Q: The target is an HK97 gp10 family phage protein, with this sequence: MPRVTWNGEALAARILSSVVDGAEEWARADAMPLAVENCPIDQGALRGSQTVKREDNSVIMGFGGQAAPYALIVHEDQTVYHPVGKAKFLEDSFNEKLPDLPEKIVNRIKGSL

The starting minibinder is: EYVEEVIKAKNGWKLIRRYRKDDPSIVMEYIIINPPPFNADDDDDDDGEPSFWKRVRKKVKKLLA

The two are predicted to dock like this:
């Protein structure tokens, strides 16, 4: 086991925790709402299969599962017309909001200091 | 039991597909956001472009200065 130094490791842990908190807040407030808006409405339960959760030091945002097992096919098929929404709704929405993530994280870190 | 397939991987996040081993027709597609530790020195990005994690690190260093 590496030796724990209270000041350095405690600060790094607080920063990591704040980074993950900021990413989760961003996913719930910014990225996933856009992804839901871009999610085709004509696909029944797909919008309702949205999930944002934290696992350890990771944030997970996605669609699918038992209620909407077809999520991957809908996401990838760019040949289908959607009157509301579009293909690539998760990936494109994530990328569109990603430039905002650094500021969200920094603001969270400021609040934890 | 779940199986995960990585569709895309970038520094600090992955687009993945997760499905049940006993029923592969049940699929989730999601992004995992995995922030690197701040004292990690491996920014081994072959194309040389700064990642958004590098931007975060710069802003945090300025905040703590």
């Amino acid at each position: 086991m590496p030796r724990v130094t209270w000041n350095g490791e405690a600060l790094a842990a607080r920063i990591l925790s704040s980074v993950v908190d900021g990413a989760e807040e961003w996913a719930r407030a910014d990225a996933m709402p856009l992804a839901v808006e871009n999610c085709p409405i004509d696909q029944g339960a797909l919008r309702g299969s949205q999930t944002v959760k934290r696992e350890d030091n990771s944030v997970i945002m996605g669609f699918g599962g038992q209620a909407a097992p077809y999520a991957l096919i809908v996401h990838e098929d760019q040949t289908v017309y959607h009157p509301v929404g579009k293909a690539k709704f998760l990936e494109d929405s994530f990328n569109e909001k990603l430039p905002d993530l650094p500021e969200k994280i920094v603001n969270r870190i400021k609040g934890s200091l | 039991e779940y199986v995960e397939e990585v569709i895309k991987a970038k520094n600090g996040w992955k687009l993945i597909r997760r499905y049940r081993k006993d029923d592969p027709s049940i699929v989730m597609e999601y992004i995992i956001i995995n922030p690197p530790p701040f004292n990690a020195d491996d920014d081994d990005d072959d194309d040389g472009e700064p990642s958004f994690w590098k931007r975060v690190r710069k802003k945090v260093k300025k905040l703590l200065a």

A: Structures and outcomes here all come from prediction, and nothing is measured in a lab.

Q: What happens with F to L at position 38 of the binder, together with L to A at position 64?

A: The candidate scores level with the starting design, which remains the incumbent. In the binder's loop, L38 covers target I15 and V19 as F38 does, while A64, at the helix tip, gives up a contact with target I15. Neither the ring nor the terminal leucine appears essential.

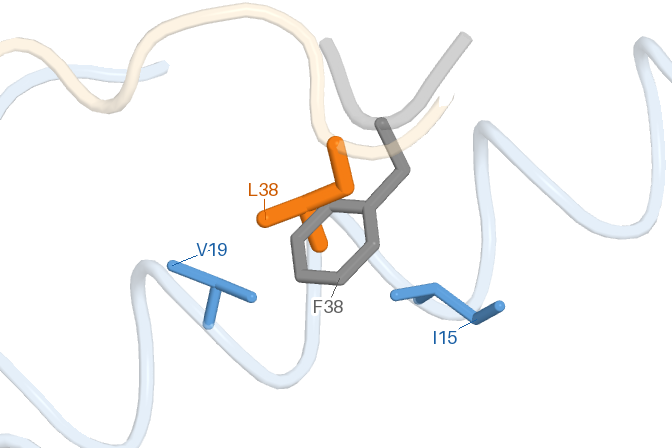
F to L at position 38 beside target I15 and V19, with the old side chain gray, the new one orange and target residues blue. Only one of the repeated predictions is pictured each time, with dashes for its possible hydrogen bonds; the text goes by what most predictions agree on, which may be fewer bonds.

Q: And I to H at position 26, in the binder's third strand?

A: Predicted affinity hardly moves, so the incumbent stays. I26 rests against target G65 and Q66, whereas H26 meets Q66 and P69. This target loop seems to accept a polar ring as readily as a hydrophobic side chain.

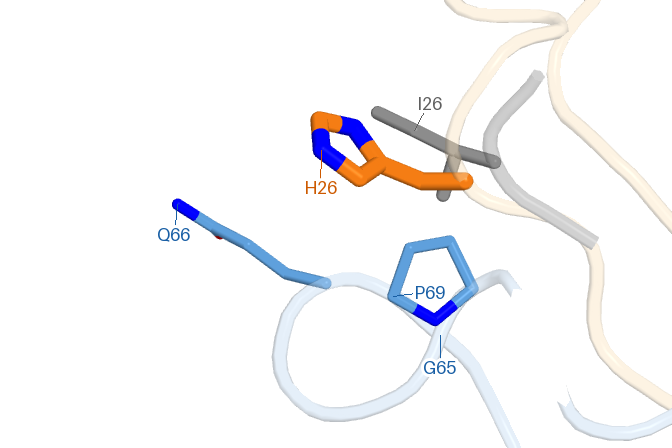
I to H at position 26, with target G65, Q66 and P69.

Q: How about I to L at position 33, in that same strand, with P to I at position 35, just beyond it?

A: The pair is predicted to boost binding, and both changes carry forward. L33 keeps the backbone hydrogen bond to target V59 and the contact with F94, but loses side-chain contact with W26 and V59. Where P35 touches only target V19 and V20, I35 also reaches A23, N57 and S58 and forms a backbone hydrogen bond with N57. Unlike proline, isoleucine has a backbone NH to donate, which may extend the pairing between binder and target strands. Neither change can be credited alone, though.

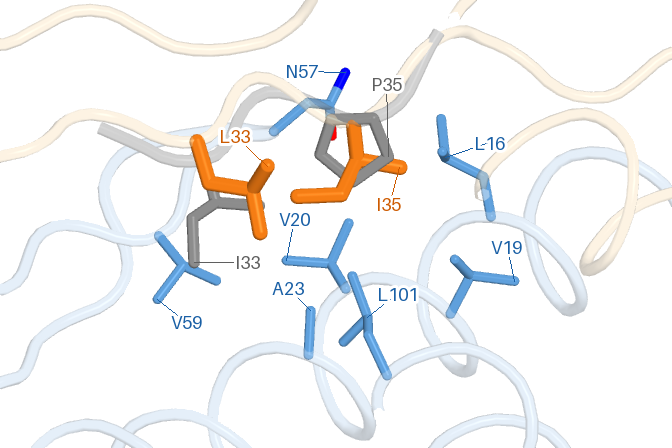
I to L at position 33 and P to I at position 35, with target V19, V20, A23, N57 and V59.

Q: What of K to H at position 8, in the first strand, plus V to W at position 60, in the helix?

A: This is a poorer predicted binder than the incumbent. Binder K8 forms a salt bridge with target E91, which becomes a hydrogen bond with the mostly neutral H8. V60 only grazes target I15 and I109; W60 presses against I15, and binder F38 loses its own contact there. Weaker charge pairing, crowding or both could be responsible.

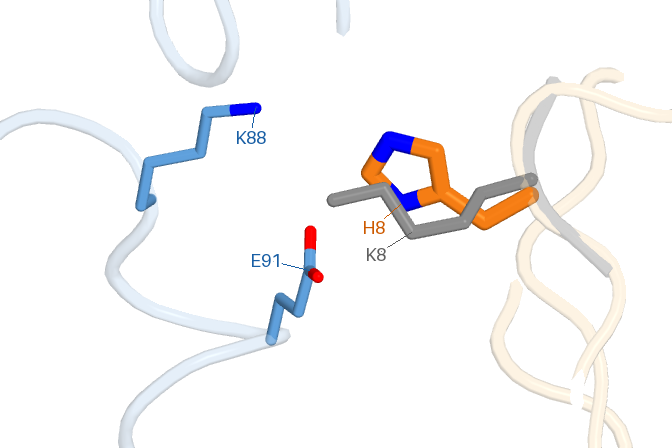
K to H at position 8, with target K88 and E91.

Q: Does F to I at position 52, also in the helix, make a difference?

A: The calculation has no real preference, and F52 stays. Both side chains lie against target L98, L101 and P102, so an aliphatic group can apparently cover this hydrophobic patch too.

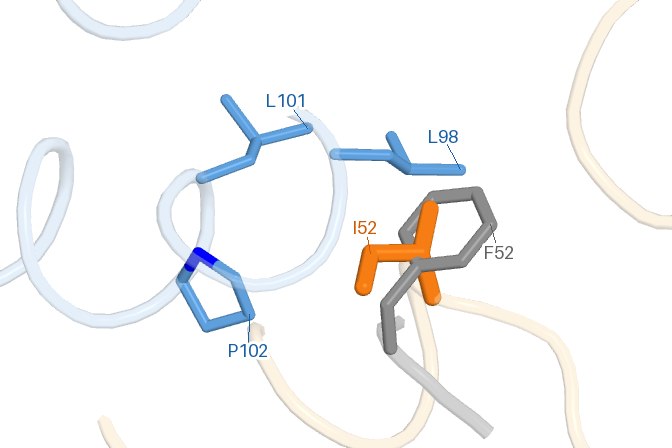
F to I at position 52, with target L98, L101 and P102.

Q: How does L to F at position 33 fare?

A: It scores below the incumbent. F33 retains the bond to target V59 and the contact with F94, and adds packing with A23, W26 and V59. However, binder I31 slips off target M61, and binder Y30 off K53. The larger ring may gain its contacts by unsettling the rest of the strand.

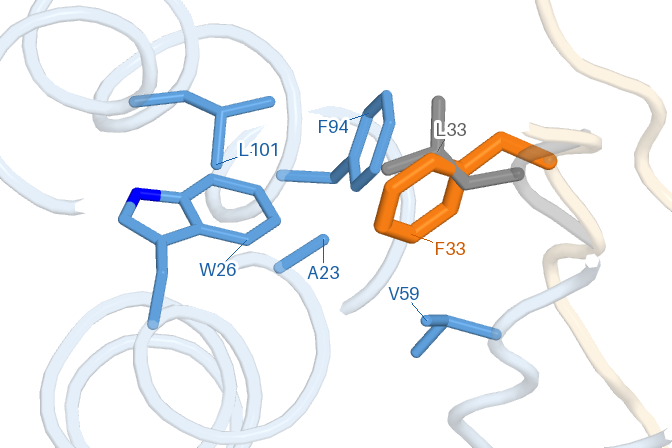
L to F at position 33, with target A23, W26, V59 and F94.

Q: What does E to S at position 29, in the third strand, do?

A: Predicted affinity decreases. Binder E29 lies along target L72, H75 and L90 and hydrogen-bonds to H75. S29 keeps just the L72 contact and the backbone bond to target F63. Serine removes a negative charge near target E76, but its short reach probably costs more than that saves.

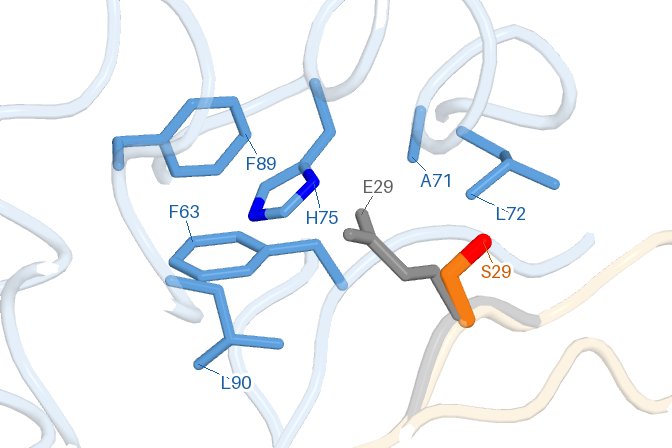
E to S at position 29, with target F63, L72, H75 and L90.

Q: And I to L at position 35?

A: The calculation disfavors it. L35 still touches target V19, V20 and A23 and keeps the backbone bond to N57, but its side chain leaves N57 and S58. Shape may matter here: isoleucine branches at the beta carbon, which suits an extended backbone, while leucine branches farther out.

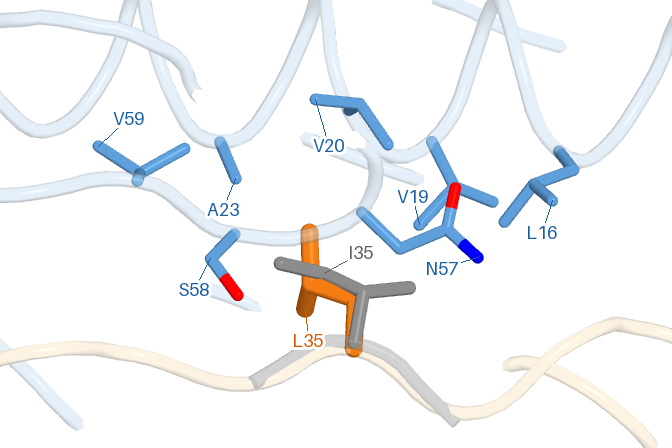
I to L at position 35, with target V19, V20, A23, N57 and S58.

Q: What comes of I to F at position 31, midway along the third strand?

A: It scores far below the incumbent. Binder I31 nestles among target M61, L90 and F94. F31 keeps the backbone bond to M61, but trades side-chain contact with it for E91, and binder E29 loses target L90. The ring is plausibly too bulky for this spot, although the contacts shift only modestly for so large a drop.

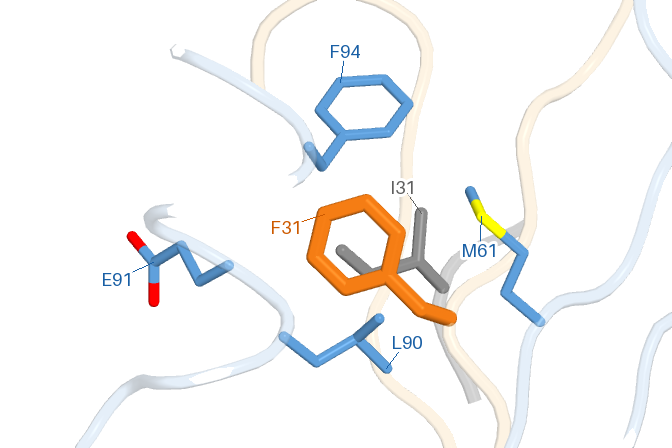
I to F at position 31, with target M61, L90, E91 and F94.

Q: What about N to P at position 34, at the end of that strand?

A: The calculation favors it, and the candidate becomes the incumbent. Binder N34 hydrogen-bonds to target S58, whereas P34 merely brushes N57 and S58, so the contacts do not explain the gain. Proline's restricted backbone might hold binder L33 and I35 in position for their bonds to the target.

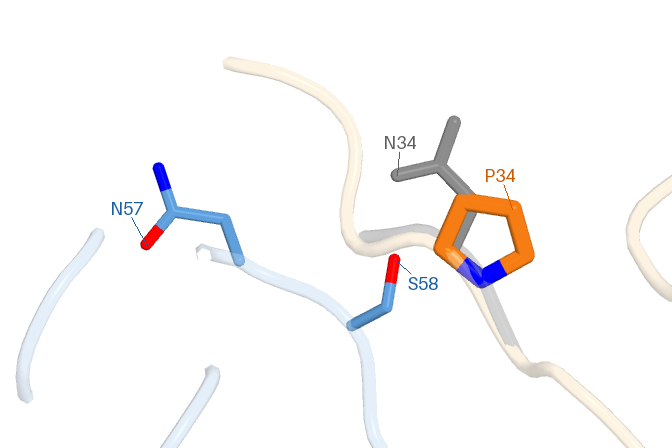
N to P at position 34, with target N57 and S58.

Q: How does E to D at position 29 compare?

A: It is predicted to diminish binding sharply. D29 keeps the backbone bond to target F63, touches L72 and hydrogen-bonds to its backbone, but loses glutamate's contacts with A71, H75 and L90, including the H75 hydrogen bond. Being one carbon shorter, it may leave its charge in a poorly suited, partly buried place.

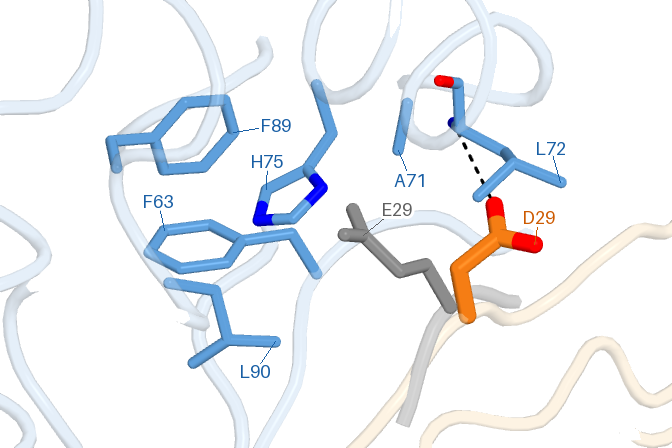
E to D at position 29, with target F63, A71, L72, H75 and L90.

Q: And I to P at position 35?

A: This is a much poorer predicted binder, with no reliable placement on the target from which to read contacts. In the incumbent, I35 touches target L16, V19, V20 and N57 and bonds to the N57 backbone. Proline cannot donate that bond, and following binder P34 it may also overconstrain the loop, since the starting design does accommodate P35.

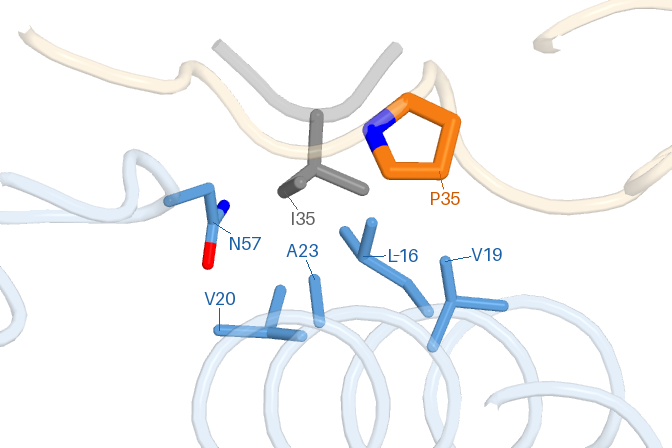
I to P at position 35, with the variant laid onto the incumbent's pose near target L16, V19, V20 and N57.

Q: What happens with I to V at position 35?

A: Predicted affinity is essentially unchanged, and I35 stays. V35 preserves the contacts with target L16, V19 and V20 and the backbone bond to N57. Like leucine, it loses side-chain contact with N57, so that loss alone is unlikely to explain leucine's result. The beta branch shared by valine and isoleucine fits the pattern better.

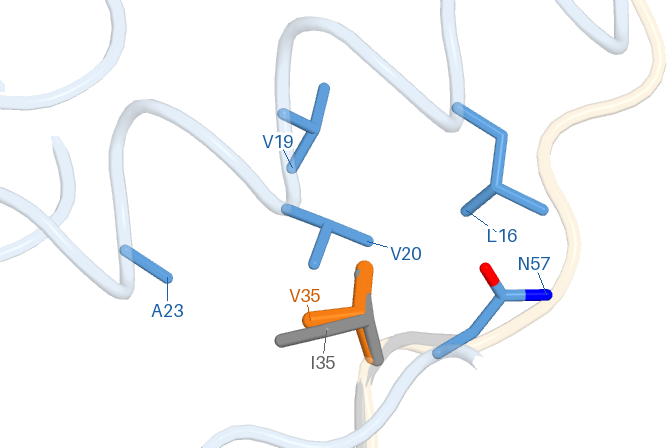
I to V at position 35, with target L16, V19, V20 and N57.

Q: What is the result of E to W at position 29?

A: The candidate scores below the incumbent. W29 bonds to the target F63 backbone and covers L72, H75 and L90, but loses the A71 contact and the hydrogen bond to H75. Serine and aspartate also lack that bond, which suggests that it matters and that bulk cannot replace it.

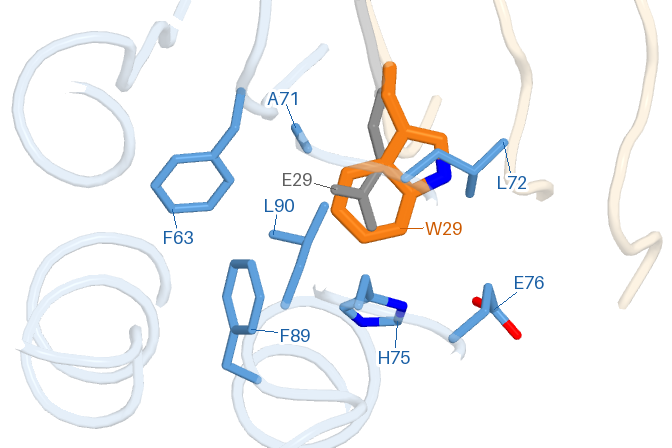
E to W at position 29, with target F63, A71, L72, H75 and L90.

Q: How about V to W at position 56 with K to R at position 59, both in the helix?

A: Together they are predicted to diminish binding. V56 sits against target P102 and I105, while W56 keeps I105 and swaps P102 for V19, which binder F38 and W53 both lose. R59 touches target V106 just as K59 does. Crowding by tryptophan is a reasonable guess, but the two changes are not separated.

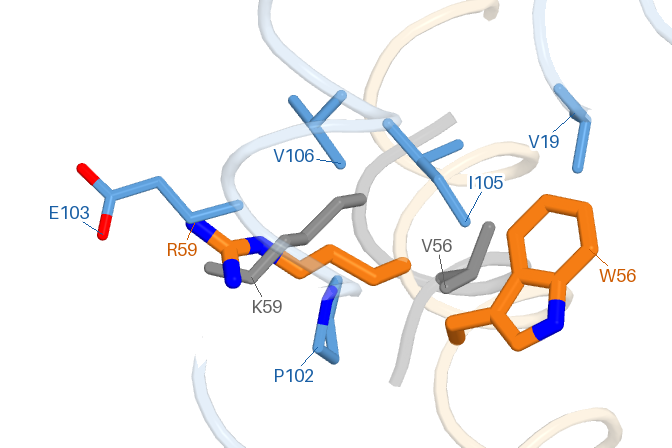
V to W at position 56 and K to R at position 59, with target V19, P102, I105 and V106.

Q: And F to Y at position 52?

A: Predicted affinity increases, and the change is kept. In the incumbent, F52 touches target L98 and L101; Y52 adds P102, and binder W53 gains L101. The helix may sit more snugly. Still, I52 reaches the same residues without benefit and no hydrogen bond appears for the hydroxyl, so the contacts explain this only partly.

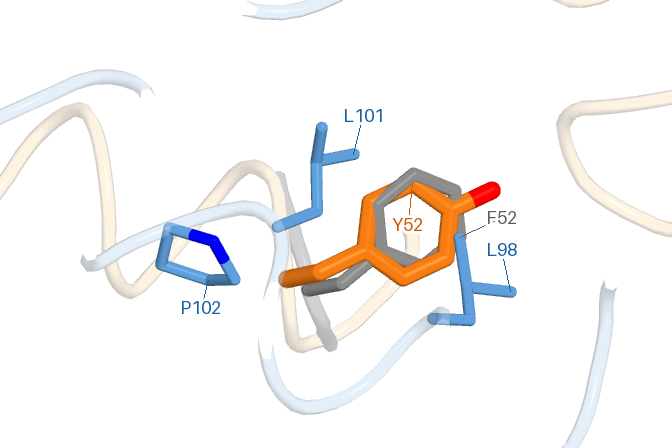
F to Y at position 52, with target L98, L101 and P102.

Q: Which design comes out best overall?

A: The one carrying I to L at position 33, N to P at position 34, P to I at position 35 and F to Y at position 52. It scores far above the start, with a confidently predicted interface.

Its sequence is: EYVEEVIKAKNGWKLIRRYRKDDPSIVMEYIILPIPPFNADDDDDDDGEPSYWKRVRKKVKKLLA

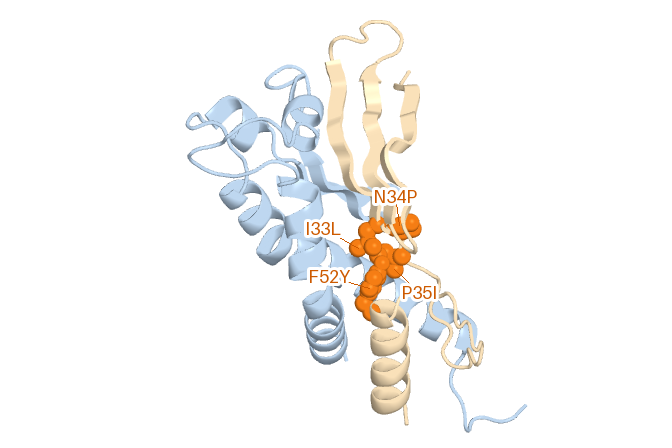
The whole final complex, with the target pale blue, the binder pale orange and the side chains that differ from the start as orange spheres.

Q: What does this target want from a binder?

A: The predictions favor a strand that pairs with the target backbone, joining binder positions 27, 29, 31, 33 and 35 to target G65, F63, M61, V59 and N57. Along it, they favor glutamate at 29 to reach target H75, medium aliphatic side chains at 31 and 33 against target F94, proline at 34, and beta-branched isoleucine or valine at 35 against target L16, V19 and V20.

The binder's helix supplies a hydrophobic face, with tyrosine preferred at 52 and W53, V56 and L63 lining the target helix that bears L101, I105 and I109. Binder K8 pairs with target E91, while positions 26, 38 and 64 appear more tolerant.

The calculation disfavors serine, aspartate or tryptophan at 29, phenylalanine at 31 or 33, and leucine or proline at 35. Tryptophan at 56 or 60 is also suspect, though each appears only alongside another change. Across these predictions, a side chain that fits does better than one that simply adds bulk.